# Reading a minibinder's interface with DCS38_05135

The starting design is a 72-residue minibinder whose two helices lie along a largely helical surface of the target, the UPF0122 protein DCS38_05135 from Eubacteriales.

Target sequence (possibly one domain of the protein): MSKNLEMSLLLDFYGQMLTPKQRDVMELYYYEDLSLAEIAEHENITRQGVHDFIKRSEQILSDLENKLMLAEKFSRLSSSLAEISSIADRICAESGQKSKKIYNDSCRIKEIISITQNFI

Starting design: SNLPPEEEYEPKKKIIRKNLKEVKAIVEGLIKLVKEMIKDPNASLDKKTGKKILSFLKQILAIVERLLRELA

Predicted starting complex, target first:
Amino acid sequence: MSKNLEMSLLLDFYGQMLTPKQRDVMELYYYEDLSLAEIAEHENITRQGVHDFIKRSEQILSDLENKLMLAEKFSRLSSSLAEISSIADRICAESGQKSKKIYNDSCRIKEIISITQNFI
Amino acid sequence: SNLPPEEEYEPKKKIIRKNLKEVKAIVEGLIKLVKEMIKDPNASLDKKTGKKILSFLKQILAIVERLLRELA
Repeated sequence: MSKNLEMSLLLDFYGQMLTPKQRDVMELYYYEDLSLAEIAEHENITRQGVHDFIKRSEQILSDLENKLMLAEKFSRLSSSLAEISSIADRICAESGQKSKKIYNDSCRIKEIISITQNFI
Repeated sequence: SNLPPEEEYEPKKKIIRKNLKEVKAIVEGLIKLVKEMIKDPNASLDKKTGKKILSFLKQILAIVERLLRELA
């Protein structure tokens, strides 16, 4: 079973919609990076049972994202915010010491974007 | 939280919009300042550099305005 960053993101957004057992197994697999065998030992179930738990939970998370699109919306927002910050860096570089106002306001833009990114 | 994920998004959306409006105000003020500096022979900012900065500011403004429409 492949571990990927996309599923970890869906777990961040929708993990509360899983049962406690489903969430525990998924967190062990995606956040703690345990193997199926290690999870099976930890949860006292078979490796096949762990695999089936993970597959069912992945389907639930995927269905939620297909309906709600929250991970996609936040990803697009985060990318756009990063682009704003990158352009503000270019303004800082072009301004240098030629205008303290331009330099300081560009830094303020970066600060606001950083706060916004952390809020997400 | 017992709230559906979509309902958690709406309060965050208002705060994000507020922060983006602040960025918009700063950018609009800088656009005005840079246009004035380009026209002022005593300003420390040469015309070529000023035009580059103005182009970058306009790019930020366009992104911010698009995001505000998307978050409306």

The binder's first helix runs from the target's Phe119 past Ile112 to Ile102, its connecting loop meets the target's Lys98, and its second helix returns along the target's Ile91, Ile84 and Leu77. Every structure, and every gain, loss or tie described here, is computed rather than measured.

Substitutions are always in the binder. Each design is built from and compared with the current lead, initially the starting design.

## 1. Leu30Trp

What does Leu30Trp do in the first helix? Predicted affinity falls sharply. The leucine rests against the target's Ile102 and Asp105, whereas the tryptophan design cannot be placed reliably on the target. The bulky ring may not fit this space.

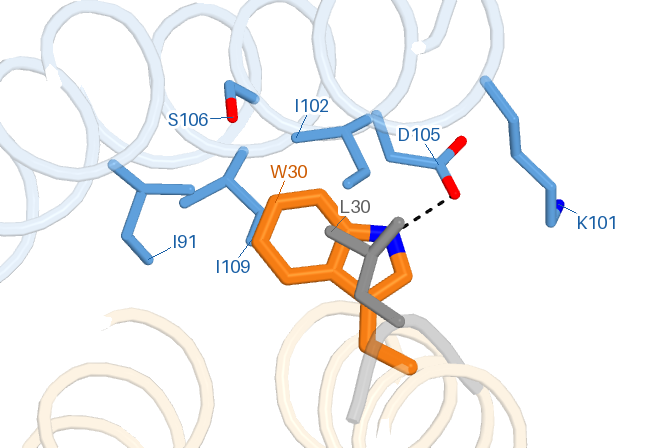
Leu30Trp near the target's Ile102 and Asp105, with the old side chain gray, the new one orange and target residues blue. In every panel, a dashed line is a polar contact in that particular model; the text follows the consensus of the predictions, so the two can differ.

## 2. Leu67Asn

How does Leu67Asn fare late in the second helix? Predicted affinity is essentially unchanged. Leucine packs against the target's Leu77 and Ser80. Asparagine still meets Leu77 and hydrogen-bonds to Ser80, which may offset the loss of nonpolar surface.

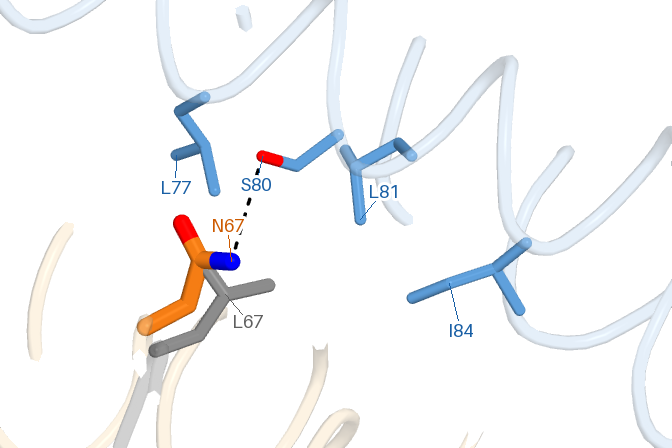
Leu67Asn beside the target's Leu77 and Ser80.

## 3. Ile63Leu

What follows from Ile63Leu, an exchange of isomers in the second helix? Computed binding goes down. Both side chains touch the target's Glu83 and Ile84, so the contacts offer no explanation. Isoleucine's branching may simply fit better.

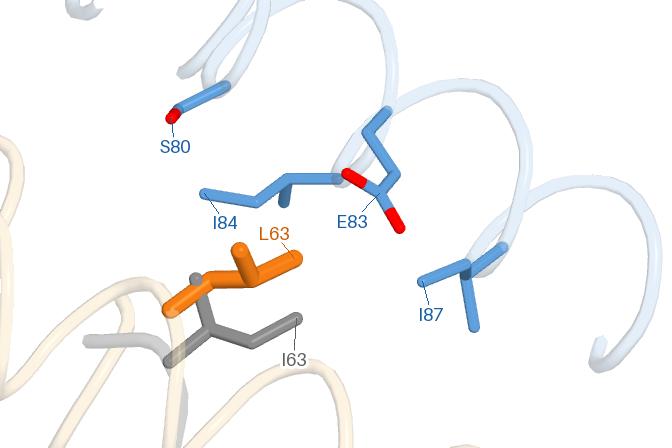
Ile63Leu beside the target's Glu83 and Ile84.

## 4. Leu57Pro

What happens with Leu57Pro, also in the second helix? The design is predicted to bind far worse. Leucine lies against the target's Ile91, but with proline no dependable binding arrangement emerges. Proline lacks a backbone amide hydrogen and probably distorts the helix here.

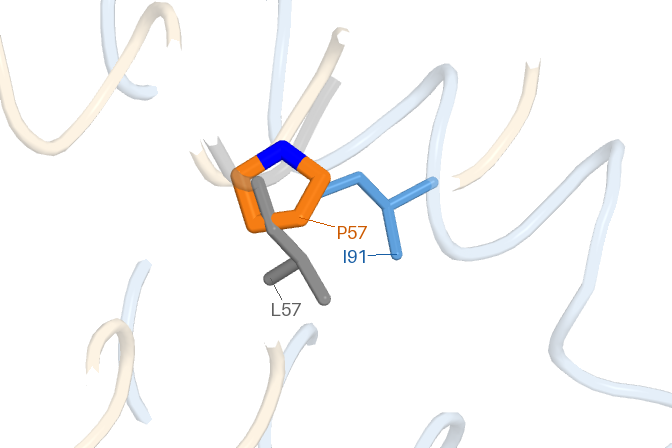
Leu57Pro near the target's Ile91.

## 5. Lys12Tyr

How does Lys12Tyr affect the first helix's fit? Predicted affinity decreases steeply. Lysine packs against the target's Phe119, while the tyrosine design has an uncertain placement. A rigid ring may be harder to accommodate than a flexible chain.

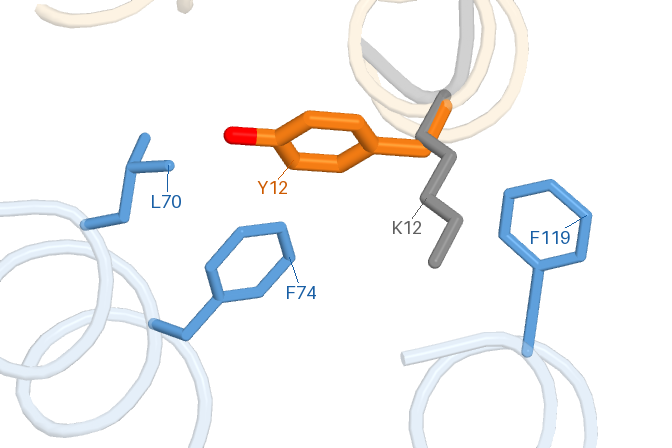
Lys12Tyr, overlaid on the earlier design's pose, near the target's Leu70, Phe74 and Phe119.

## 6. Asp46Ser + Phe56Gly

What comes of Asp46Ser + Phe56Gly, in the loop and second helix? Predicted affinity falls. Serine gives up aspartate's salt bridge to the target's Lys98, and the binder's Thr49 loses its hydrogen bond to that lysine. Phenylalanine covers the target's Ile87, Arg90, Ile91 and Glu94, whereas glycine only grazes the two isoleucines. This design alone cannot separate the two effects.

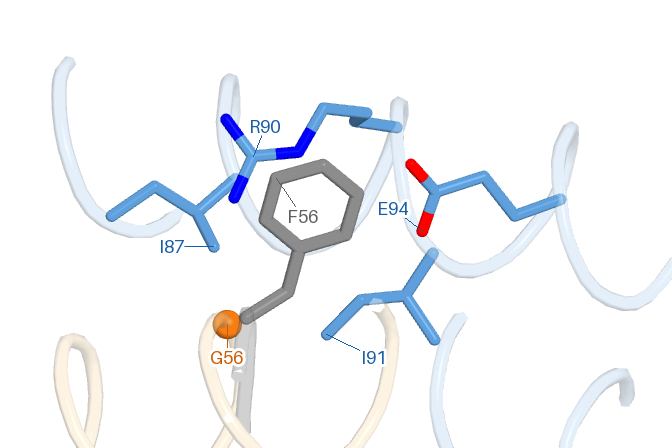
Phe56Gly beside the target's Ile87, Arg90, Ile91 and Glu94.

## 7. Glu22Gln + Ala62Glu

How does Glu22Gln + Ala62Glu, one substitution in each helix, compare? It is predicted to bind worse. Glu22 forms a salt bridge with the target's Arg108 and packs against its Ile112, but neutral glutamine hardly reaches either. Position 62 makes no lasting target contact before or after. The lost charge pair is a plausible cause, though neither substitution is tested alone.

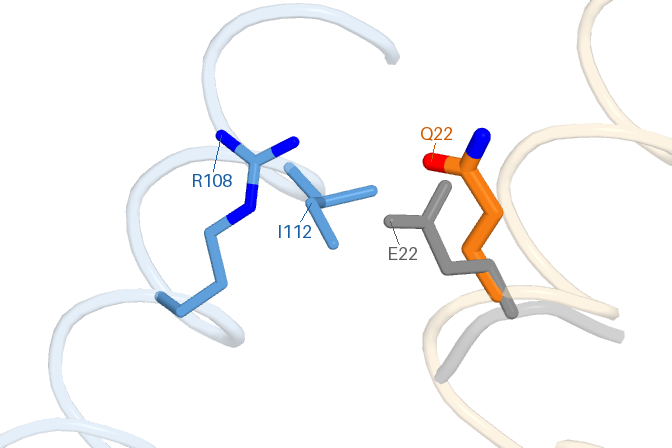
Glu22Gln beside the target's Arg108 and Ile112.

## 8. Phe56Gly

What does Phe56Gly do by itself? Predicted affinity rises sharply, and this design becomes the current lead. Glycine again keeps only faint contact with the target's Ile87 and Ile91, but the binder's Ile53 now packs against Ile91. Removing the ring may let the helix settle more snugly.

Design 6 differs from this one only by Asp46Ser, so that substitution accounts for its decline, probably by weakening the hold on the target's Lys98.

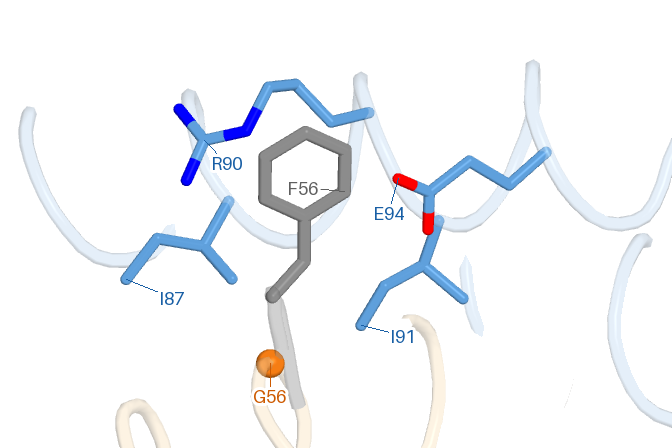
Phe56Gly alone, facing the target's Ile87, Arg90, Ile91 and Glu94.

## 9. Glu8Gly

What is the effect of Glu8Gly, early in the first helix? Computed binding holds about level. Glutamate merely brushes the target's Gln16, and glycine has no consistent contact, so there seems little to lose.

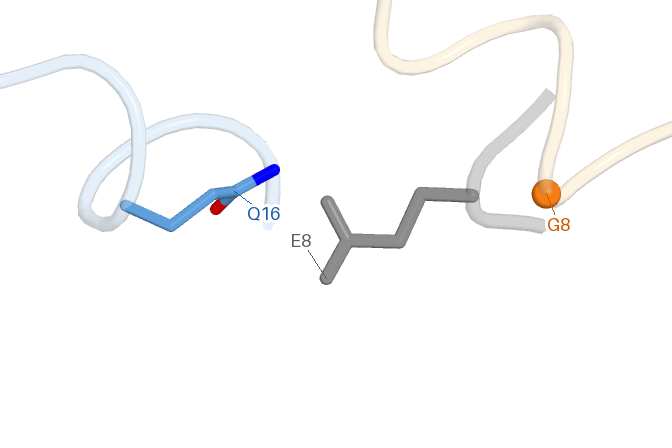
Glu8Gly near the target's Gln16.

## 10. Pro11Ile + Leu61Phe

How does Pro11Ile + Leu61Phe fare, altering both helices? Predicted affinity increases, and the pair joins Phe56Gly in the current lead. Neither position touches the target consistently, before or after. Elsewhere, the binder's Glu6 gains contact with the target's Leu68, and its Lys12 with the target's Phe74. Replacing proline might steady the first helix, or phenylalanine might improve internal packing, but their contributions cannot be separated.

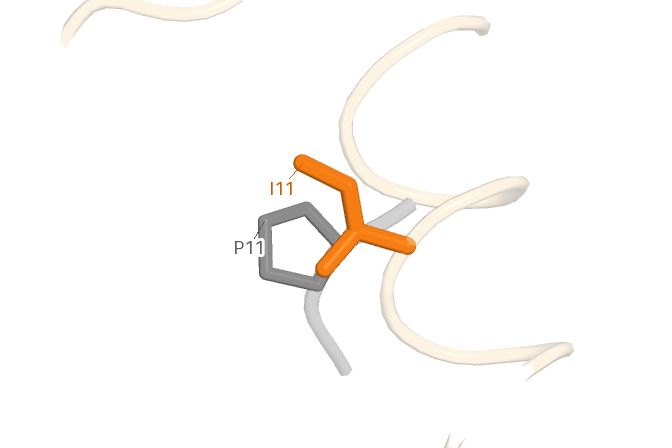
Pro11Ile, with no target residue close enough to be drawn.

## 11. Lys52His

What does Lys52His bring to the second helix? Predicted affinity stays about the same. Lysine scarcely meets the target's Glu94, while histidine packs against and hydrogen-bonds to both Arg90 and Glu94. However, the binder's Thr49 loses its packing with Glu94, and its Ile53 with the target's Ile102. Gains and losses may cancel.

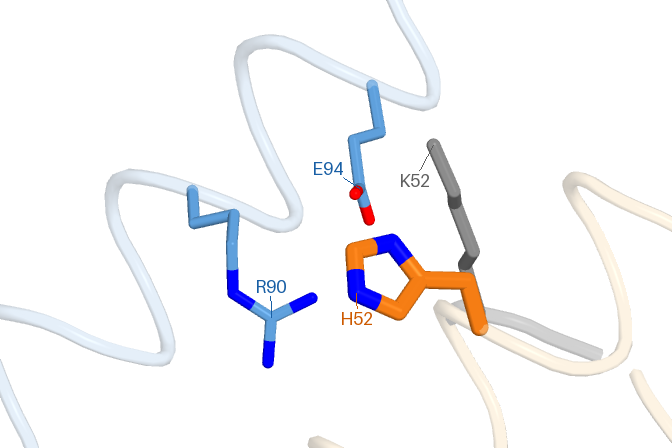
Lys52His beside the target's Arg90 and Glu94.

## 12. Ser44Glu + Ile60Val

What results from Ser44Glu + Ile60Val, in the loop and second helix? Computed binding shows no clear change. Glutamate drops serine's hydrogen bond to the backbone of the target's Lys98, and the binder's Thr49 also loses its bond to that residue. The shorter valine retains the target's Ile84 and Ile87 but no longer reaches Ala88. The remaining contacts apparently suffice.

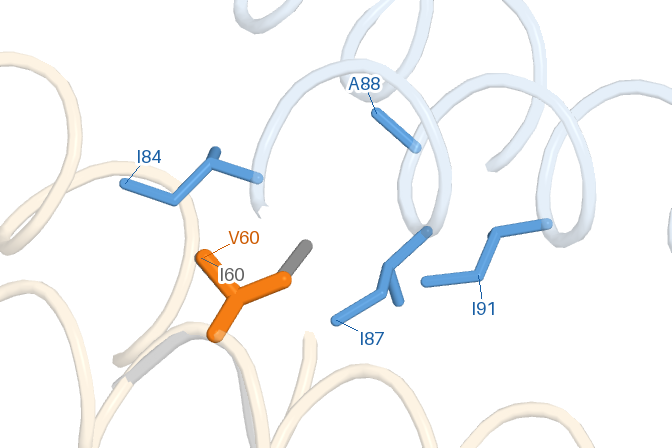
Ile60Val beside the target's Ile84, Ile87 and Ala88.

## 13. Tyr9Met + Ile15Tyr

How does Tyr9Met + Ile15Tyr perform in the first helix? Computed binding goes down sharply. In the current lead, Tyr9 packs against the target's Leu70 and Phe74, while methionine keeps only Leu70. Position 15 touches the target's Phe119 either way. Lost aromatic packing at 9, added bulk at 15, or both could be responsible.

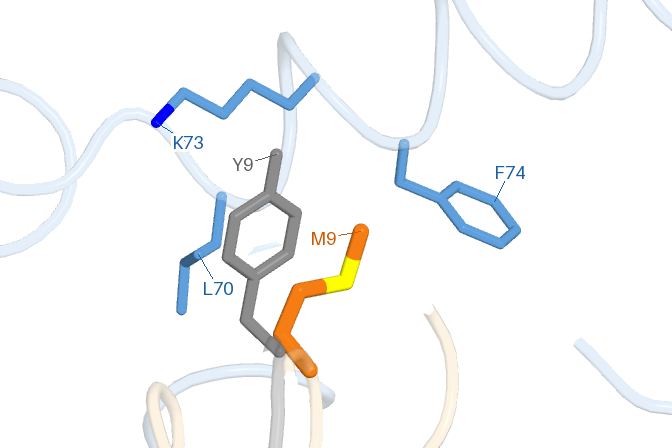
Tyr9Met near the target's Leu70, Lys73 and Phe74.

## 14. Val27Pro + Ser44Val

What happens with Val27Pro + Ser44Val, in the first helix and loop? The design is predicted to bind about as well as the current lead. Position 27 only skims the target's Ile109 as either residue. Val44 packs against the target's Lys98 instead of hydrogen-bonding to its backbone, and the binder's Thr49 again loses its bond. As in design 12, these hydrogen bonds look dispensable, though the contacts do not explain why proline is tolerated.

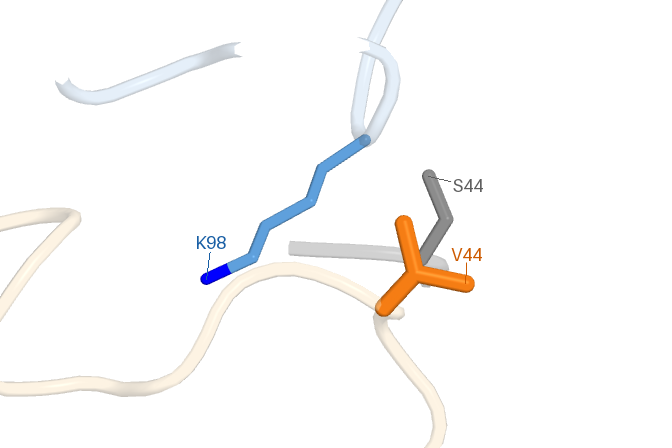
Ser44Val beside the target's Lys98.

## 15. Ile26Asn + Leu33His

What does Ile26Asn + Leu33His do by making the first helix more polar? Predicted affinity is little changed. Isoleucine touches the target's Asp105, Arg108 and Ile109, while asparagine keeps only Ile109. Histidine preserves leucine's contact with the target's Lys101. The binder's Met37 newly meets the target's Ser99, perhaps compensating.

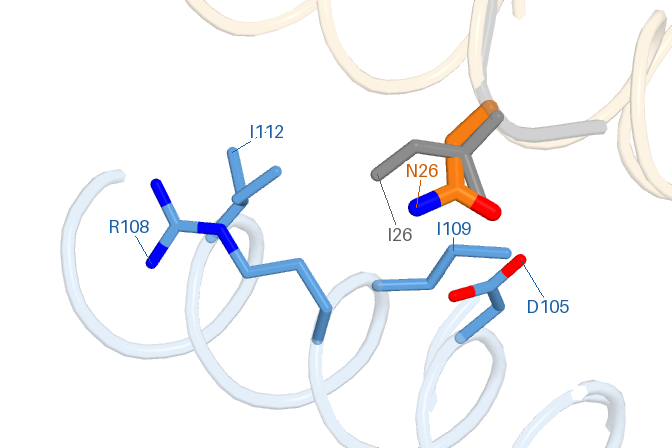
Ile26Asn near the target's Asp105, Arg108 and Ile109.

## 16. Ile15Pro

How does Ile15Pro fare in the first helix? Predicted affinity decreases. Both residues pack against the target's Phe119, so the contacts leave this unexplained. Proline may strain the helix or cover the ring less well.

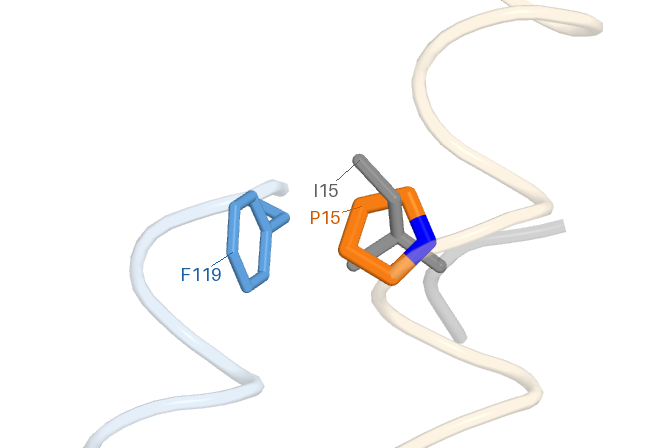
Ile15Pro beside the target's Phe119.

## 17. Glu8Asp

What follows from shortening a side chain with Glu8Asp? Computed binding is effectively level. The faint contact with the target's Gln16 disappears, as it does with glycine, again suggesting that it matters little.

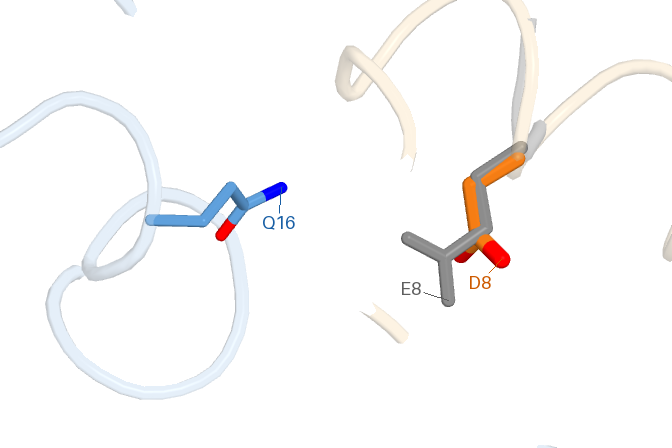
Glu8Asp near the target's Gln16.

## What this target wants from a binder

The best design overall is design 10, carrying Pro11Ile + Phe56Gly + Leu61Phe. It has a confidently modelled interface and is predicted to bind far better than the starting design.

Final design: SNLPPEEEYEIKKKIIRKNLKEVKAIVEGLIKLVKEMIKDPNASLDKKTGKKILSGLKQIFAIVERLLRELA

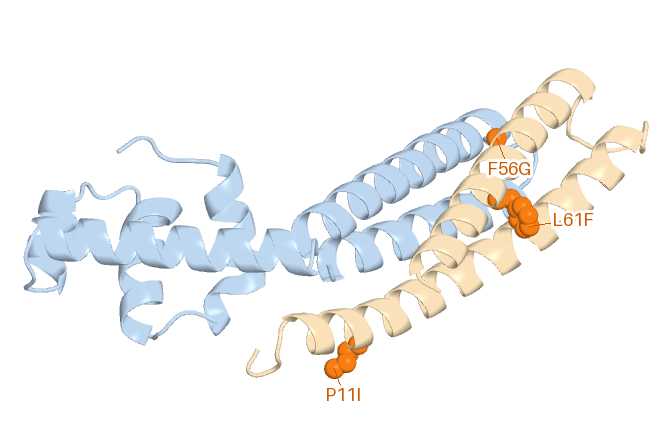
The final complex, with the target pale blue, the binder pale orange and side chains that differ from the start as orange spheres.

The predictions favor aliphatic side chains along the target's nonpolar helical faces: the binder's Ile15 against Phe119, Leu30 against Ile102, Leu57 against Ile91 and Ile63 against Ile84. They also favor Lys12 beside the target's Phe74 and Phe119 and, less certainly, aromatic Tyr9 against its Leu70 and Phe74.

Acidic partners appear to suit two of the target's positive charges. The evidence is clearest for the binder's Asp46 with Lys98, and suggestive for its Glu22 with Arg108.

At binder position 56, the predictions strongly favor glycine over phenylalanine, despite its sparser contacts. They also favor Ile11 and Phe61 as a pair, away from the interface. Positions 8, 44, 52 and 67 tolerate the alternatives tried.

The substitutions to avoid, by these predictions, are tyrosine at 12, tryptophan at 30, proline at 15 or 57, serine at 46, leucine at 63 and the pairing of Met9 with Tyr15.